The target was a PqqD family protein from Methylomarinovum.

Target sequence: MNRQQRYHIPDYVLFQQLENETVLLNLEDGYYYGLDDLGTRIWQMLKQGDSLGECLEWILENYEVSPEQAEKDLEALIRHMTEKGLIEPAGS

Starting antibody Fv, numbered sequentially along each chain: VH: QVKLVESGGGVVQPGRSLRLSCEASGFTYSLNPMHWVRQAPGKGLEWVAVITFVGEKKYYADSVKGRFTISRDNSKNTVFMQMDSLRAEDTAVYYCHRIDYYLGRTFHYWGQGTLVTVSS VL: DIQMTQSPSTLSASVGDRVTITCRASQSIIDDLAWYQQKAGKAPKLLIYKGSSLESGVPSRFSGSGSETDFTLTISSLQPDDVATYYCQQDRSKSLTFGQGTKVEIK

Structure prediction before any mutation:
Amino acid sequence: MNRQQRYHIPDYVLFQQLENETVLLNLEDGYYYGLDDLGTRIWQMLKQGDSLGECLEWILENYEVSPEQAEKDLEALIRHMTEKGLIEPAGS
Amino acid sequence: QVKLVESGGGVVQPGRSLRLSCEASGFTYSLNPMHWVRQAPGKGLEWVAVITFVGEKKYYADSVKGRFTISRDNSKNTVFMQMDSLRAEDTAVYYCHRIDYYLGRTFHYWGQGTLVTVSS
Amino acid sequence: DIQMTQSPSTLSASVGDRVTITCRASQSIIDDLAWYQQKAGKAPKLLIYKGSSLESGVPSRFSGSGSETDFTLTISSLQPDDVATYYCQQDRSKSLTFGQGTKVEIK
């Protein structure tokens, strides 16, 4: 995992914050995407410019999970969001 | 709790029209795209059409372009498919189908289907 | 549209045999692939989503593997209840295209 990698939210991705979850709308595919509490926090961190390393540190500080599992889960989340066009690597 | 219900199938002559309905209920994410998928007797599954609710984009398989029109009602719980200029090869069970995305998981939903028979 | 090519079209095997079905996408779908089982007169039943994730309630003898363009459904030990037609489906694009189907029979 490139811990220095940052992301931005494309203009075609809209959001609505409900109590403790986020619903993302991708205007290009027309799908709503649900995020749970963890996914919502990570999305908020990415939106404000935090790196993957900073996201990983937050997970390790706030969840009882091994560093290896946290990295694997974060990578899977990022891969899913990227492949659905919900985030893009910064500088690409 | 989550439910997709198709209706409007029947027996019609070639060249005639039918209108199918799909009513969705119990879904947490109200306005995800809705698809029609059909299966001719003894044949495989064929994707037919999709409507997005936001942006109201419509896409069709080549086999039905110009003859079928997908739409939705104002409540957004019901999707329709107007089928004009029906042909014998349109004989199939028509399913309402939807995929919802929730972090790390996909959810696949099917109705029970409605039979359309096009014959002389 | 993304074309899905499924093989074989029919397959006969004995109870207890390991069975594999393949699906090839005309372009990368990463892991946006589902496997369905369909018995006569019924709607398709989801077995596998995201290429390899087992749906709740599906027997563990079913597994999915592969990524990008080449995917495999495996039944580790064929049972009589597994006689059905199997389909792959991609959900990468807005058109949810399917493979042609594989009819599995007991010989």

All structures and binding outcomes here were predicted by computer, not measured.

## Mutant 1

Heavy T52R replaced a CDR-H2 threonine that lay against target G30. Predicted binding was about the same, so the starting design remained the incumbent. The arginine hydrogen-bonded to the backbone of target E28 and D29, perhaps only offsetting the cost of immobilizing a flexible side chain.

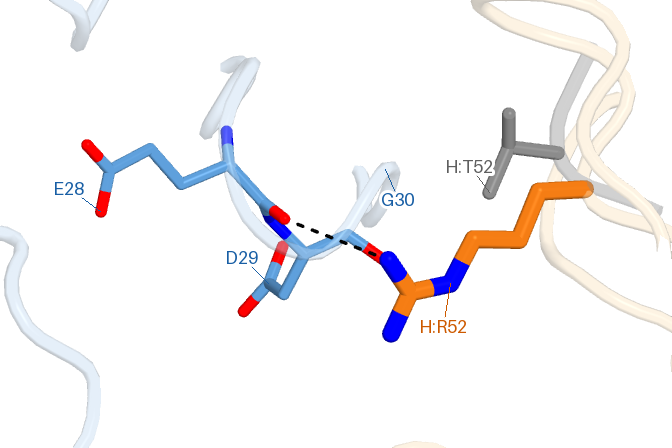
Heavy T52R near target E28, D29 and G30, with the old side chain gray, the new one orange and target residues blue. Here and below, any dashes link polar atoms that lie close in one sampled model; some don't hold up in repeat predictions, and the text doesn't count them.

## Mutant 2

Heavy Y101V and L103I altered CDR-H3. Both original residues formed backbone hydrogen bonds with target G34; the tyrosine also touched target Y31, Y33 and K84, and the leucine L35 and L77. The mutant was predicted to bind more weakly and was dropped. It could not be placed reliably, but losing the ring or crowding the backbone with beta-branched residues could have been responsible.

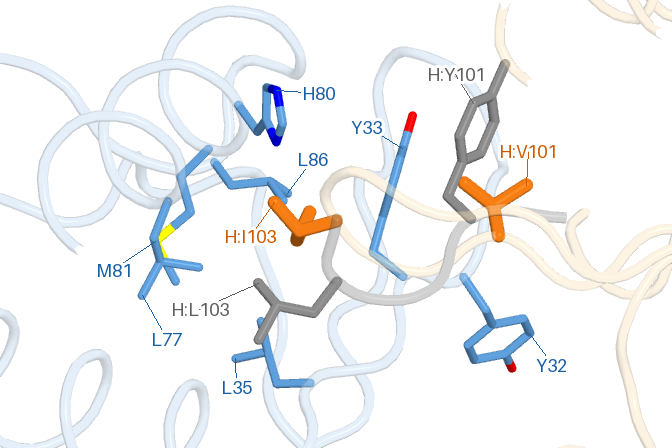
Heavy Y101V and L103I with target Y32, Y33, L35, L77 and H80.

## Mutant 3

Heavy L31D replaced a CDR-H1 leucine resting on target Y32, while heavy G104L added a side chain where CDR-H3 had no steady contact. Predicted to bind more tightly, this mutant became the incumbent. The aspartate only grazed Y32, but the new leucine met target A76 and H80, and heavy L103's backbone and light K50 gained hydrogen bonds to H80. Covering this helix plausibly helped, though neither replacement was tested alone.

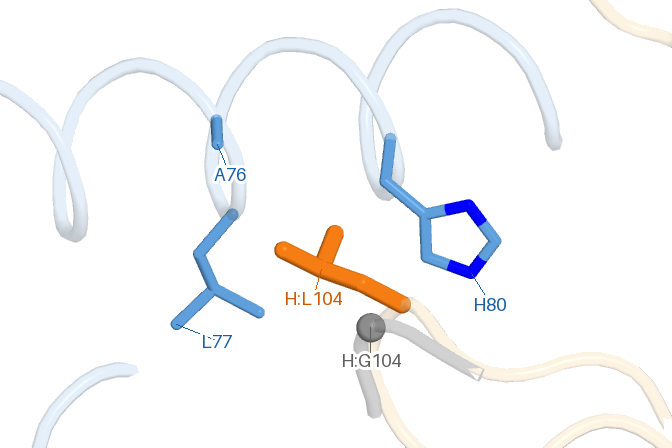
Heavy G104L beside target A76, L77 and H80.

## Mutant 4

Heavy P33R, heavy Y102W and light D91E came together. The proline had touched target G30 and Y31, the tyrosine G34, L35 and D36, and the aspartate had a backbone hydrogen bond with K84. The model predicted much weaker binding, and the incumbent stayed. No dependable pose emerged; any of these larger side chains might have crowded the interface.

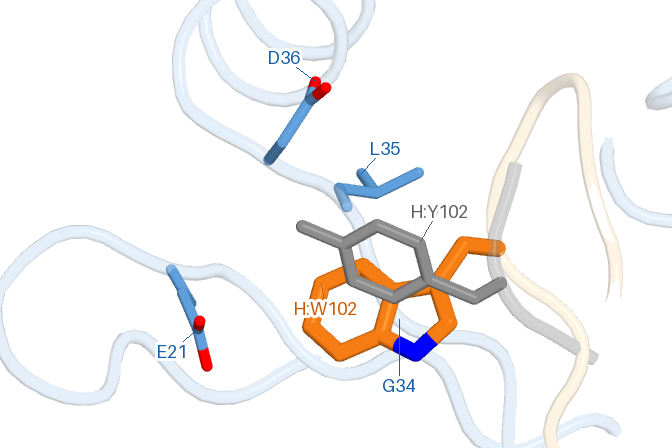
Heavy Y102W near target E21, G34, L35 and D36.

## Mutant 5

Light D91Y alone replaced that CDR-L3 aspartate next to target K84. This mutant was predicted to bind far more weakly and was discarded. Its placement was uncertain, but a small acid probably suited the lysine's surroundings better than a bulky, neutral ring.

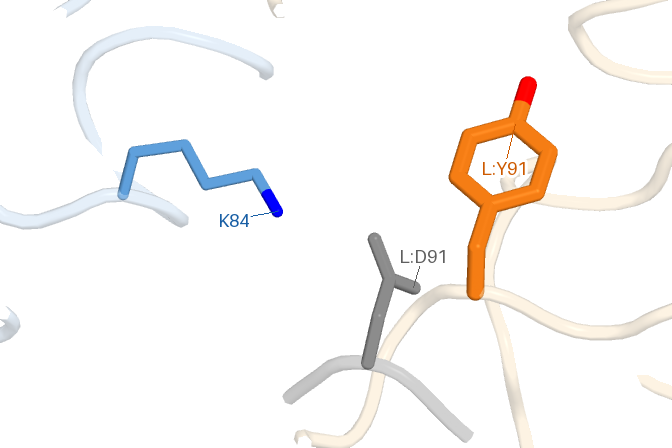
Light D91Y beside target K84.

## Mutant 6

Heavy F53H changed a CDR-H2 residue with no steady target contact. Predicted affinity fell sharply, leaving the incumbent in place. The contacts offered no explanation, and no reliable pose was found. The phenylalanine may have supported the loop's shape.

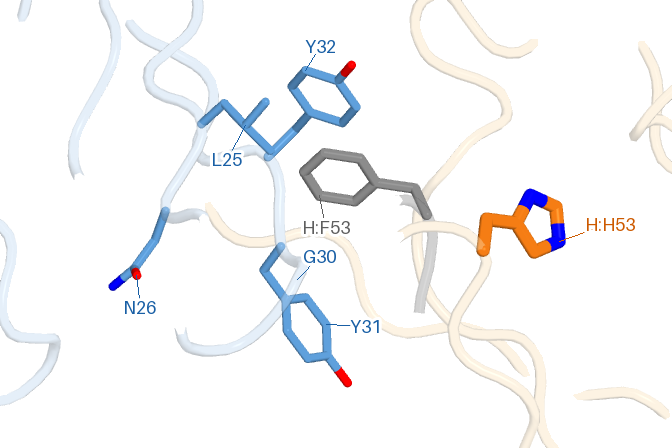
Heavy F53H near target L25, N26, G30, Y31 and Y32.

## Mutant 7

Heavy P33V and Y101I were combined with light D32N. The heavy residues had both touched target Y31, among others, while the CDR-L1 aspartate formed a salt bridge with target K84 close to the like charge of E83. Much weaker binding was predicted, and none was kept. With no trustworthy pose, the lost proline rigidity, aromatic ring and salt bridge all remained possible causes.

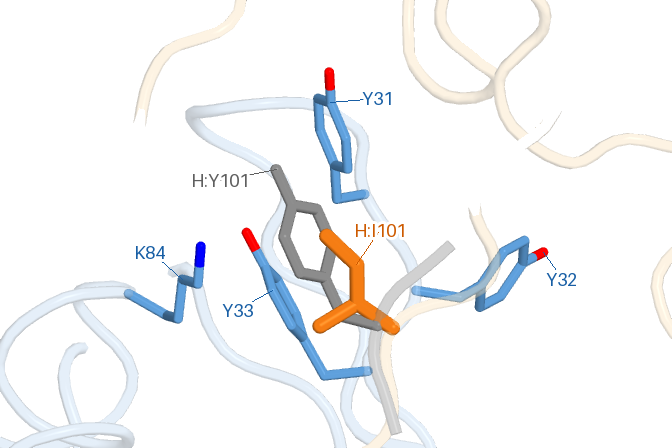
Heavy Y101I among target Y31, Y32, Y33 and K84.

## Mutant 8

Heavy L103G removed a side chain lying against target L35 and D36, at a position whose backbone bonded to G34 and H80. The mutant was predicted to bind far more tightly and took over as incumbent. Glycine kept the G34 bond, while heavy L104 reached target L77, light D32 touched E83, and heavy Y29 traded a hydrogen bond to E21 for one to G34's backbone. Less bulk and more backbone freedom probably let CDR-H3 settle between strand and helix.

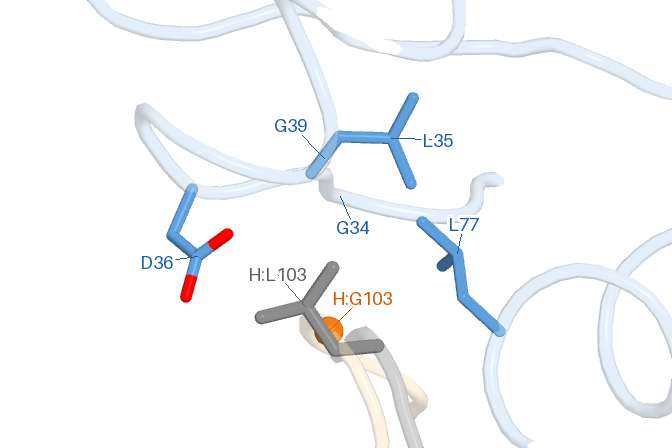
Heavy L103G with target G34, L35, D36 and L77.

## Mutant 9

Heavy P33I replaced the proline against target G30 and Y31, and heavy V54I lengthened a CDR-H2 valine touching L25 and L27. The pair was predicted to bind much more weakly and was set aside. No convincing pose resulted. Because V54I was conservative, the proline's loss seemed the likelier cause, though it was never isolated.

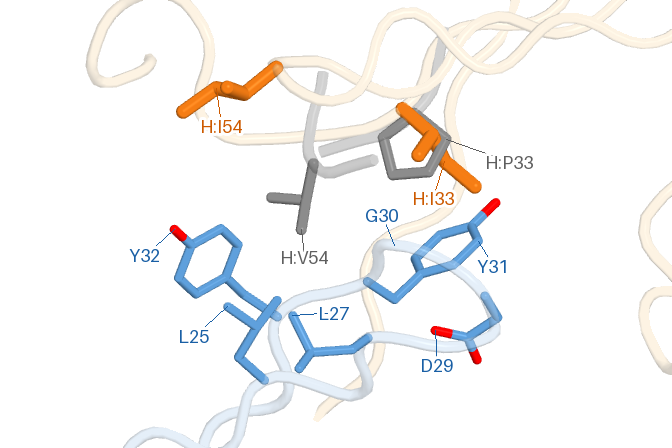
Heavy P33I and V54I laid onto the earlier design's pose, near target L25, L27, G30 and Y31.

## Mutant 10

Heavy G55K joined light I30Y and S52T. Only the CDR-L1 isoleucine had steadily touched the target, at R79 and E83. The incumbent held, as this mutant was predicted to bind more weakly. The tyrosine retained only E83, and the other new residues found no lasting partner. Light D91 lost a salt bridge to target K84, while light D32 and K50 lost packing against E83 and H80, suggesting a looser hold on the helix.

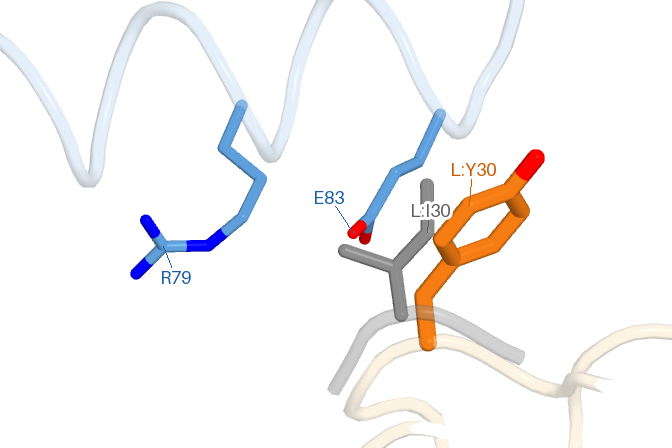
Light I30Y beside target R79 and E83.

## Mutant 11

Heavy V54E and L104R put charges where the valine had touched target L25 and L27, and the leucine A76, L77 and H80. Binding was predicted to be far weaker, so both were dropped. The pose was unresolved, but burying either charge against these largely nonpolar patches would probably have been costly.

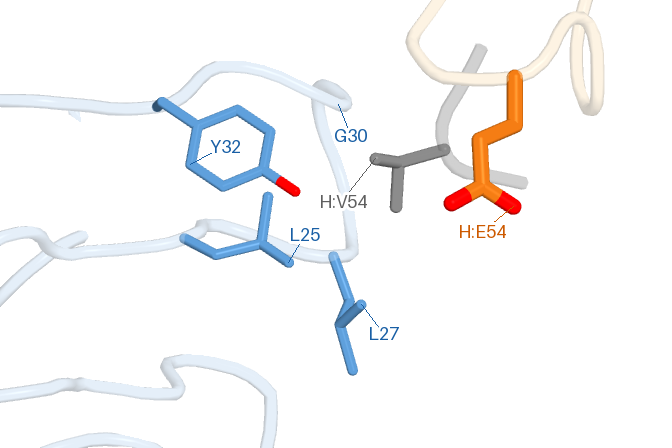
Heavy V54E laid onto the earlier design's pose, near target L25, L27, G30 and Y32.

## Mutant 12

Heavy G55K was tried alone, replacing the CDR-H2 glycine that lacked steady contacts. It was predicted to bind more weakly than the incumbent and was not kept. The lysine merely brushed target L27, and light K50 lost its packing on H80. In this setting, the lysine apparently found no useful partner.

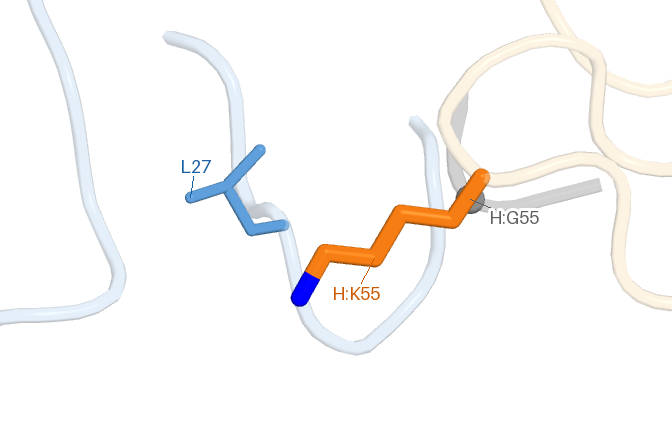
Heavy G55K near target L27.

## Mutant 13

Heavy T52I, G55K and H108L were combined. The threonine had rested on target G30; the glycine and the CDR-H3 histidine had no steady contacts. This mutant was predicted to bind more tightly and became the incumbent. The lysine now hydrogen-bonded to target E28's backbone and lay against E28 and G30. The isoleucine skimmed D29 and G30, and the leucine stayed clear of the target. Hydrogen bonds from heavy H35 to target Y31 and heavy Y101 to K84 were lost. Given the lysine's result alone, one or both companions evidently mattered, with the nearby isoleucine perhaps repositioning it.

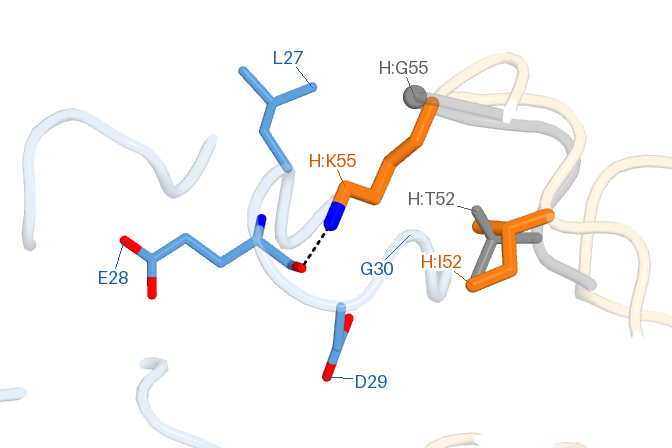
Heavy T52I and G55K beside target L27, E28, D29 and G30.

## Mutant 14

Heavy N32L, K55G and L104D replaced three contacting residues. The CDR-H1 asparagine had touched target Y31 and Y32 and bonded to Y32's backbone, the lysine had held E28, and the leucine had covered A76, L77 and H80. Predicted binding weakened greatly, and the incumbent stood. No credible pose remained to separate the effects of losing the hydrogen-bonding side chains from putting an acid on the helix patch.

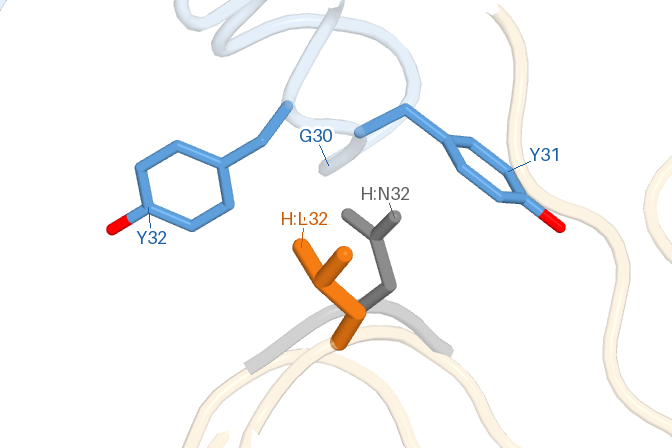
Heavy N32L laid onto the earlier design's pose, near target G30, Y31 and Y32.

## Mutant 15

Heavy G103L restored leucine where glycine's backbone bonded to target G34 and H80. The reversion was predicted to bind more weakly and was rejected. Both bonds survived and contact with target L35 and D36 returned, but heavy N32 lost its packing on Y31. As in mutant 8, the side chain seemed to hinder the surrounding fit.

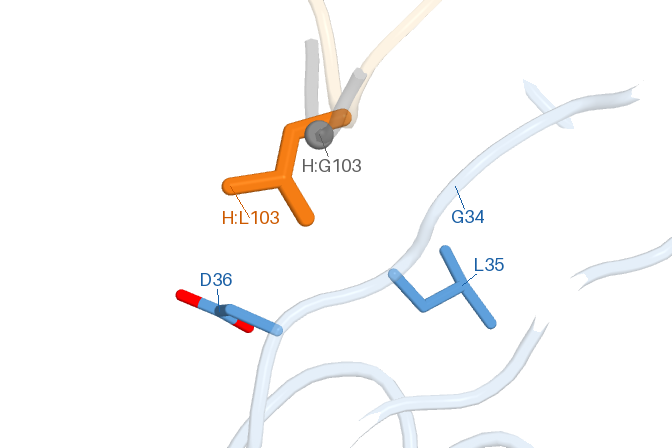
Heavy G103L beside target G34, L35 and D36.

## What the predictions favored

The best design was mutant 13, predicted to bind far more tightly than the start. It carried heavy L31D, T52I, G55K, L103G, G104L and H108L, with the light chain unchanged.

Final sequence: VH: QVKLVESGGGVVQPGRSLRLSCEASGFTYSDNPMHWVRQAPGKGLEWVAVIIFVKEKKYYADSVKGRFTISRDNSKNTVFMQMDSLRAEDTAVYYCHRIDYYGLRTFLYWGQGTLVTVSS VL: DIQMTQSPSTLSASVGDRVTITCRASQSIIDDLAWYQQKAGKAPKLLIYKGSSLESGVPSRFSGSGSETDFTLTISSLQPDDVATYYCQQDRSKSLTFGQGTKVEIK

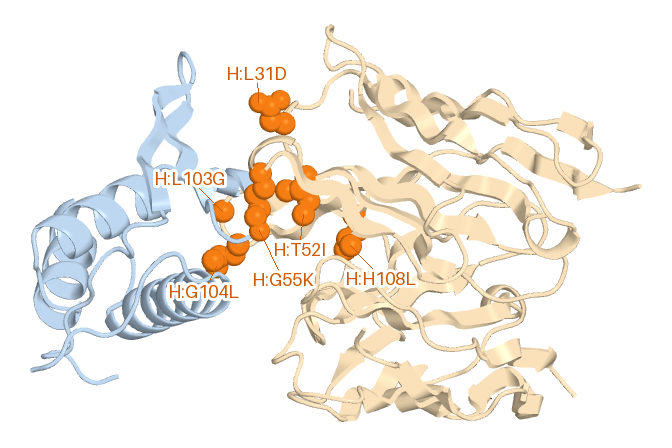
The final complex, with the target pale blue, the binder pale orange and side chains differing from the start as orange spheres.

The predictions favored gripping both the target's Y31–G34 strand and its A76–K84 helical face. Along the strand, heavy N32 supplied an amide for Y32's backbone, heavy P33 and aromatic Y101 packed on Y31, and heavy Y102 covered G34–D36. The backbones of heavy 101 and 103 bonded to target G34, and glycine at 103 was the clearest single gain.

On the helix, the favored arrangement put hydrophobic heavy L104 over A76, L77 and H80, with light D32 and K50 countering the charges of target K84 and E83. Near target L25–G30, it kept nonpolar heavy V54, while heavy K55 was favored only alongside heavy I52 and L108.

The predictions argued against leucine at heavy 103, tyrosine at light 91 and histidine at heavy 53. Replacing heavy P33 or Y101, or charging heavy 54 or 104, also accompanied weaker predicted binding, though only in combination with other replacements.